User: The target is a DUF1905 domain-containing protein from Actinomycetes, possibly just one domain of it: MKVEFESELWVWDARRDETWTFVSLPVEASEEIRDVAGGFRRGFGSLRVRATVGRTSWTTSIFPDSGRNAYVLPVKRAIRTAESLTAGDIATVTVELLDL
The starting nanobody, numbered sequentially, is: QVQLQESGGGLVQPGGSLTLSCAASGYSSIILLMGWFRQAPGKENEGVAAIIINNGTTTYADSVKGRFTISRDNAKDTVYLRMNSLKPEDTAIYYCASLVMDESDGWLETYWGQGTQVTVSS

Modelled complex:
Amino acid sequence: MKVEFESELWVWDARRDETWTFVSLPVEASEEIRDVAGGFRRGFGSLRVRATVGRTSWTTSIFPDSGRNAYVLPVKRAIRTAESLTAGDIATVTVELLDL
Amino acid sequence: QVQLQESGGGLVQPGGSLTLSCAASGYSSIILLMGWFRQAPGKENEGVAAIIINNGTTTYADSVKGRFTISRDNAKDTVYLRMNSLKPEDTAIYYCASLVMDESDGWLETYWGQGTQVTVSS
């Protein structure tokens, strides 16, 4: 399963800027992923993914944030630096599930 | 590496209450979620309750909604499961778990406690 979307970068926990930046997947795509992956039953529902932003791709995980009704993807500093992104920016993101 | 220590299990009568606690320690990573899972004899492990550490959002299994409450104290590395109106079908080993992110590479890992027994019987 592969999803492309635009999303704003946001900071997880204001206590740790720049090391804790995420994007949220669309709610509709997140519902599809939950239906296939089974959600909360045997763990927190984290899934391995290949993520792409701009020209940069990397392997990481997404996990469900029920407060956002969506999966969230960490965007580590090296990626943000390579793509000149900061919190508040909108990025075009591609996420490919690796464990399904 | 994260270490999780559960406590508060025991034997209780139907209709009774228990509070479980879980303390996280021994880590250089960031805890994103904490929660409780349980495994009854002959059954698969199932999620009971979870809390998102940064915003306090909670999730519950349908079978425990209205009876169980997950909470986190101000120290941020300890969570509690208050279990009210306990039933025999709540008998299980309860495991604390945490979803942790490694700051250096952003990799997510689930860490598990050793478990604490809860027995609900007359």
């Amino acid at each position: 399963m592969k999803v492309e979307f635009e999303s704003e970068l946001w900071v997880w926990d204001a206590r740790r800027d720049e090391t804790w930046t995420f994007v949220s997947l669309p709610v509709e795509a997140s519902e599809e992923i939950r239906d296939v992956a089974g959600g909360f039953r045997r763990g927190f529902g984290s899934l391995r993914v290949r993520a792409t932003v701009g020209r940069t791709s990397w392997t990481t995980s997404i996990f469900p944030d029920s407060g956002r009704n969506a999966y969230v993807l960490p965007v580590k500093r090296a990626i943000r630096t390579a793509e000149s992104l900061t919190a508040g920016d909108i990025a075009t993101v591609t996420v490919e599930l690796l464990d399904l | 590496q994260v270490q999780l220590q559960e406590s508060g299990g025991g034997l209780v009568q139907p209709g009774g209450s228990l509070t479980l606690s879980c303390a996280a320690s021994g880590y250089s990573s960031i805890i994103l979620l904490m929660g409780w899972f349980r495994q009854a004899p002959g059954k698969e492990n199932e999620g009971v309750a979870a809390i998102i550490i940064n915003n306090g959002t909670t999730t519950y299994a349908d079978s425990v909604k209205g009876r169980f409450t997950i909470s986190r104290d101000n120290a941020k590395d300890t969570v509690y499961l208050r279990m009210n109106s306990l039933k025999p079908e709540d008998t299980a080993i309860y495991y604390c778990a945490s979803l942790v992110m490694d700051e250096s590479d952003g990799w997510l890992e689930t860490y598990w406690g050793q478990g604490t027994q809860v027995t609900v019987s007359s």

Reply: All structures and binding changes here are computed predictions, not measurements.

User: What's the predicted outcome of the binder swaps L32→K, N54→P and L108→R?

Reply: A large reduction. Originally, L32 in CDR1 packs on target W12 and F63, N54 in CDR2 on W12, and L108 in CDR3 on S61 and F63. The variant has no reliable pose, so charge beside these aromatic rings and a rigid proline are only suspects.

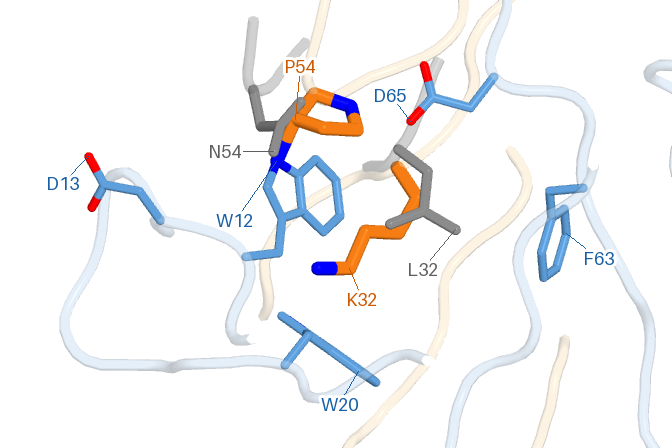
N54→P and L32→K near target W12, W20 and F63, with old side chains gray, new ones orange and target residues blue. Dashes in these pictures mark polar contacts in a single prediction; the text follows the consensus of the predictions, so the two can differ.

User: Would L32→M with E103→L make the binder better?

Reply: Probably not; it looks unchanged. M32 keeps target W12 and F63 and adds F22, while L103 in CDR3 gives up a salt bridge to target R16 and only grazes T19 and W20. The effects may be small or may cancel. The start remains the running best.

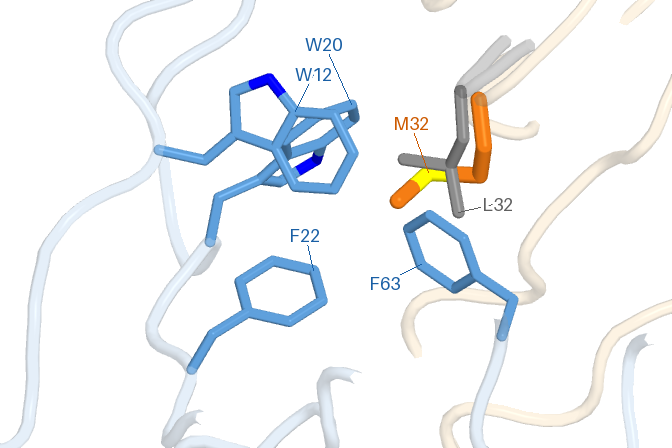
L32→M with target W12, W20, F22 and F63.

User: Is binding impaired by I30→S, I52→Q and L99→V?

Reply: Yes, it's predicted to be impaired. S30 in CDR1 loses isoleucine's packing on target W20, and V99 in CDR3 keeps F44 but misses F63. Q52 in CDR2 trades target W12 for hydrogen bonds to D65 and the S66 backbone. Lost aromatic packing may outweigh the new bonds.

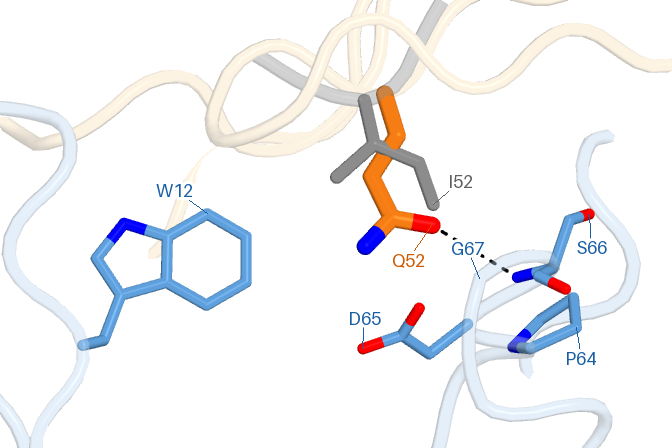
I52→Q with target W12, D65 and S66.

User: Assess whether S98→P, M101→R and G106→R, all in CDR3, are likely to gain or lose affinity.

Reply: They're predicted to lose a great deal. Beforehand, S98 skims target F44, M101 packs on W20, F22 and P74, and the G106 backbone hydrogen-bonds to T60. No dependable pose emerges, leaving the cause open, though arginine seems ill suited to methionine's hydrophobic surroundings.

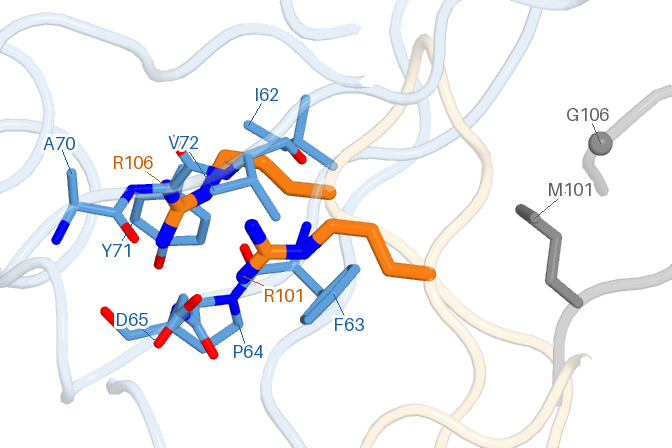
M101→R and G106→R laid onto the earlier design's pose, near target F63, P64 and Y71.

User: True or false: N54→R, L99→R and L108→T strengthen binding.

Reply: False; predicted binding gets weaker. R54 adds target W10 to its W12 contact but approaches the like-charged R68. R99 keeps target F44 without F63, and T108 nearly lets go of S61 and F63. Repulsion and thinner packing could both contribute.

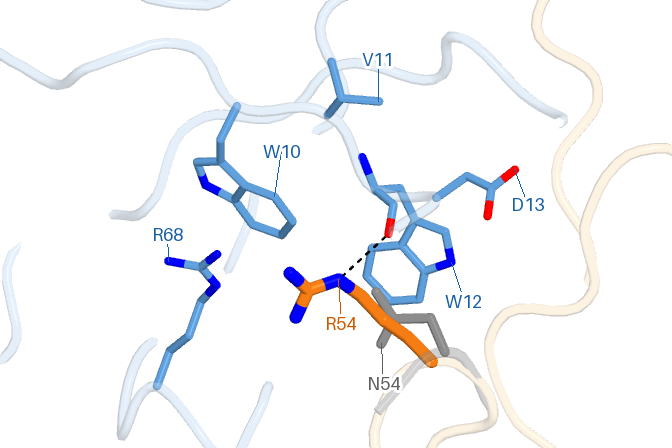
N54→R with target W10, W12 and R68.

User: What's the expected outcome of I30→K, A97→I and M101→G?

Reply: A reduction. In the running best, I30 rests on target W20, A97 in CDR3 on F44, and M101 on W20, F22 and P74. Glycine has no side chain to replace that packing, but with the new pose uncertain, no single swap can be blamed.

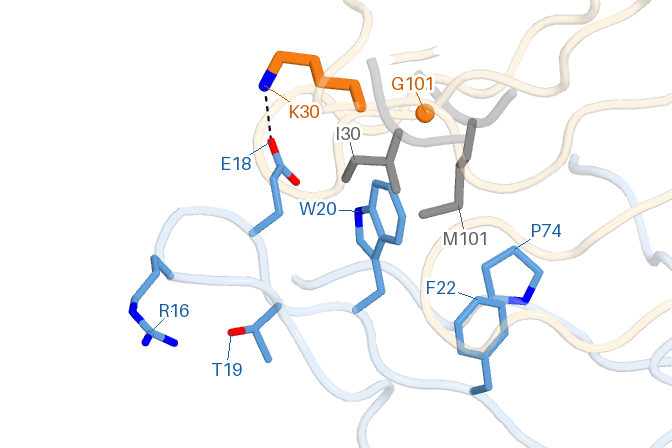
M101→G and I30→K near target W20, F22 and P74.

User: Would T57→S make the binder better?

Reply: Probably, yes. T57 in CDR2 packs on target G67, whereas S57 hydrogen-bonds to its backbone. Binder N55 also gains a bond to target D65, and binder F37 and T59 gain packing on R42 and F40, respectively. Dropping the methyl group may let the loop settle better. This becomes the running best.

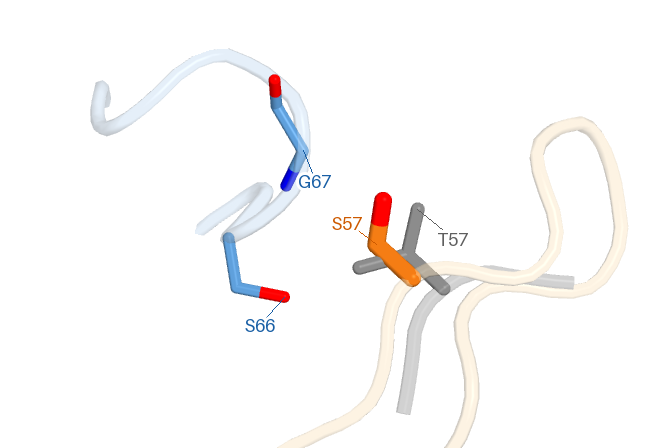
T57→S with target S66 and G67.

User: Is binding impaired by S28→T, A50→G and S57→F?

Reply: Yes, according to the prediction. Position 28 in CDR1 has no lasting contact either way. G50 in CDR2 loses alanine's packing on target F40 and F44, and F57 replaces the bond to G67 with packing. Framework contacts with target R41 and R42 also vanish, suggesting a shifted fit.

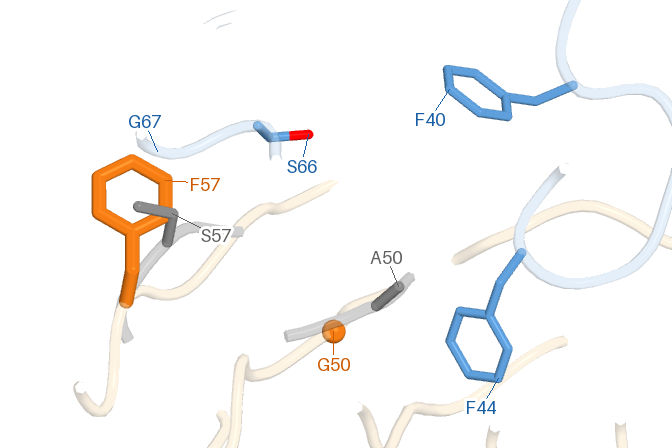
S57→F and A50→G with target F40, F44, S66 and G67.

User: Assess whether L99→Y with D105→P is likely to gain or lose affinity.

Reply: It's likely to lose a lot. Y99 retains target F44 and F63 and adds hydrogen bonds to S46 and the G43 backbone, while position 105 in CDR3 only brushes K76 either way. However, framework contacts with target F40, R41 and R42 disappear. The bulky ring may displace the binder, or proline may distort the loop.

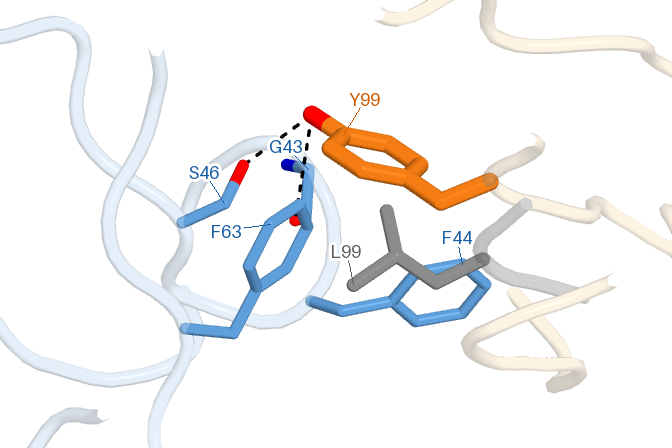
L99→Y with target G43, F44, S46 and F63.

User: True or false: I52→N, N54→I and S98→Y strengthen binding.

Reply: True, predicted binding improves. I54 extends from target W12 alone to W10, W12, F22 and F63. N52 exchanges packing on W12 and D65 for a hydrogen bond to D65, while Y98 still only skims F44. CDR2 now seems better matched, hydrophobic toward the rings and polar toward the aspartate. All three swaps join the running best.

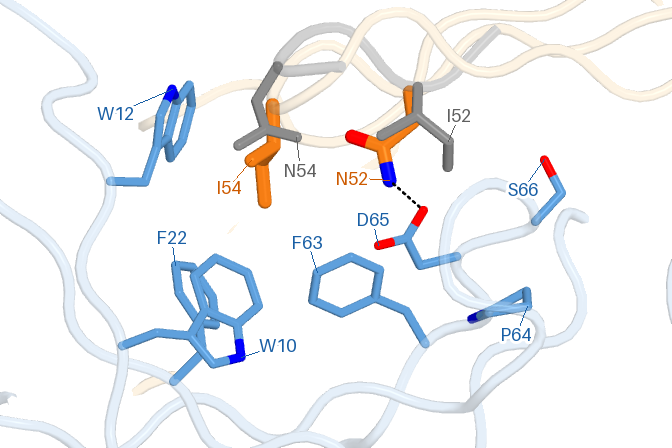
N54→I and I52→N with target W10, W12, F22, F63 and D65.

User: What's the predicted outcome of I53→S with E103→R?

Reply: An improvement. Position 53 in CDR2 packs on target W12 either way. In the running best, E103 sits near the like-charged target E18; R103 forms a salt bridge with it and still packs on W20. The charge reversal is the likelier explanation, though it isn't tested alone. Both swaps carry forward.

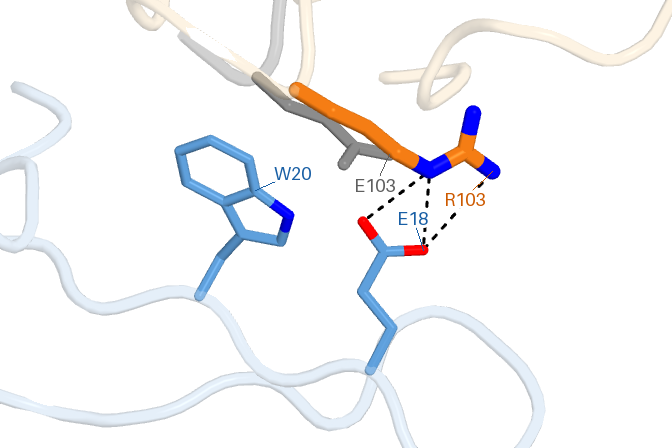
E103→R with target E18 and W20.

User: Would L33→Q with N55→L make the binder better?

Reply: Probably not; it looks far worse. Q33 in CDR1 keeps target F44 and bonds to the P64 backbone, but loses F63. L55 touches target G67 and forfeits asparagine's hydrogen bond to D65. Each position seems to receive the opposite of the chemistry it favors.

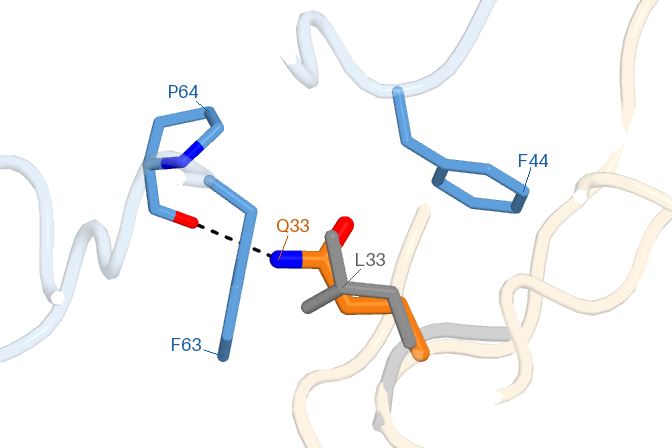
L33→Q with target F44, F63 and P64.

User: Is binding impaired by L33→Y alone?

Reply: Yes, the prediction shows it impaired. Y33 keeps target F44 and F63 and adds hydrogen bonds to P64 and S66. Elsewhere, binder I54 loses target F22 and binder R103 loses W20. The larger ring may nudge the other loops out of place.

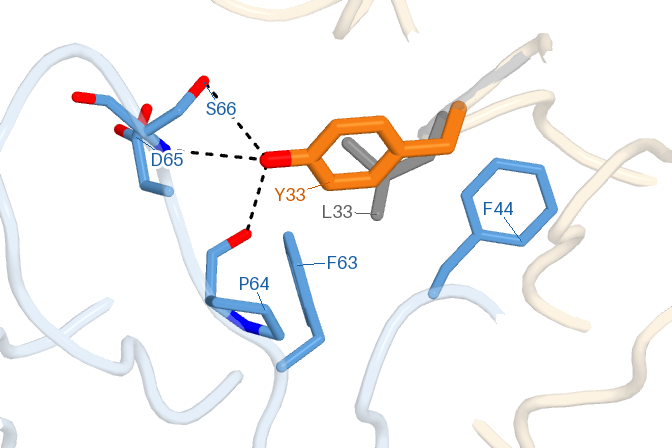
L33→Y with target F44, F63, P64 and S66.

User: Assess whether L33→I with S57→T is likely to gain or lose affinity.

Reply: It's likely to lose affinity. I33 reaches target F44 but not F63, and T57 merely packs on S66 and G67, where serine forms hydrogen bonds. Several framework contacts go too. This agrees with the earlier preference for serine at 57, and leucine's shape may also matter at 33.

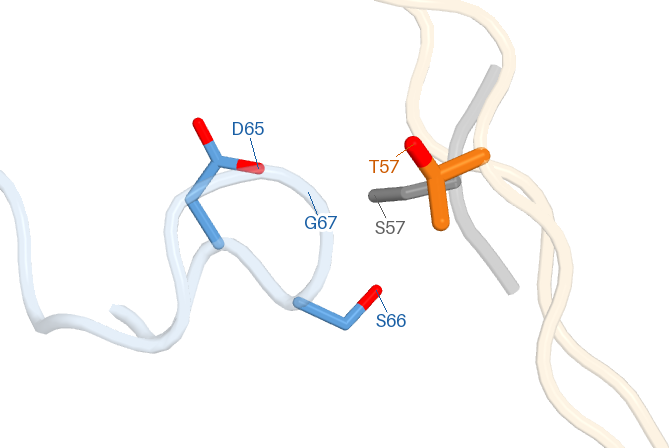
S57→T with target D65, S66 and G67.

User: True or false: I30→G with G35→Y strengthens binding.

Reply: False; predicted binding gets much weaker. G30 sheds isoleucine's packing on target W12, E18 and W20. Y35 in CDR1 packs on target F44, which glycine hardly reaches, but binder L33 loses F44 and binder F37 loses F40 and R42. A gap at 30 and crowding at 35 are both plausible.

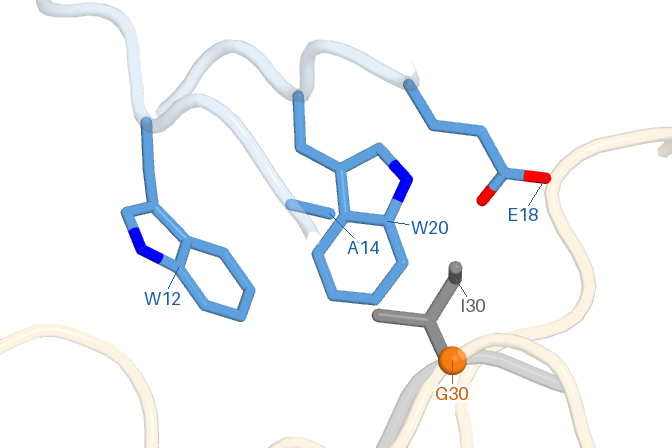
I30→G with target W12, A14, E18 and W20.

User: What's the expected outcome of W107→I with L108→A?

Reply: An improvement. In CDR3, I107 packs on target T60, whereas tryptophan packs on target T59. A108 exchanges packing on S61 and F63 for a backbone hydrogen bond to S61, and the binder's D105 backbone gains one to T60. This smaller pair may let the loop lie closer to the target strand. Both swaps enter the running best.

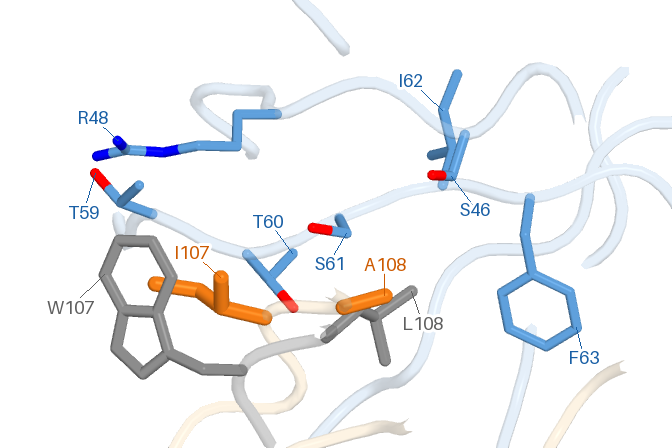
L108→A and W107→I with target T59, T60, S61 and F63.

User: Would E109→Y make the binder better?

Reply: Probably not; it looks unchanged. Neither side chain at this CDR3 position contacts the target consistently. A few contacts elsewhere drop out with no clear net effect, and the running best keeps E109.

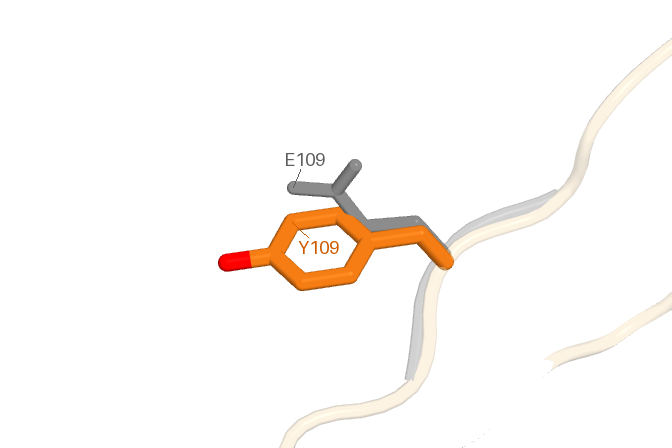
E109→Y, with no target residue close enough to be drawn.

User: Which design is best overall?

Reply: The one carrying I52→N, I53→S, N54→I, T57→S, S98→Y, E103→R, W107→I and L108→A. It has a confidently modelled interface and is predicted to bind far better than the start: QVQLQESGGGLVQPGGSLTLSCAASGYSSIILLMGWFRQAPGKENEGVAAINSINGSTTYADSVKGRFTISRDNAKDTVYLRMNSLKPEDTAIYYCAYLVMDRSDGIAETYWGQGTQVTVSS

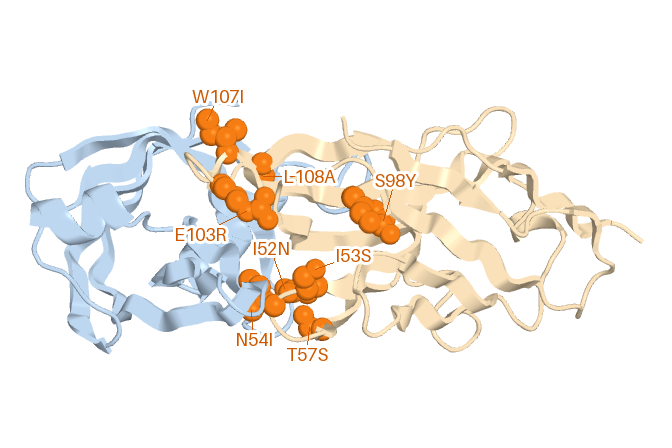
The whole final complex, with the target pale blue, the binder pale orange and side chains that differ from the start as orange spheres.

User: What does this target want from a binder?

Reply: The predictions favor well-fitted hydrophobic side chains against its aromatic surface. Binder L33, F37, A50, A97 and L99 surround target F44, while I30, L32, I54 and M101 cover the patch formed by target W10, W12, W20 and F63.

Polar contacts complete the interface. The favored design offers asparagines at 52 and 55 to target D65, serine at 57 to S66 and G67, and arginine at 103 to E18. Isoleucine at 107 and alanine at 108 accompany backbone bonds to target T60 and S61.

The predictions argue against replacing leucine at 33 or 99, even with tyrosine that adds hydrogen bonds. They also disfavor losing the hydrophobic side chains at 30 and 101 or going larger than serine at 57. Most of these preferences come from grouped swaps; the firmest, tested singly, are serine over threonine at 57 and leucine over tyrosine at 33.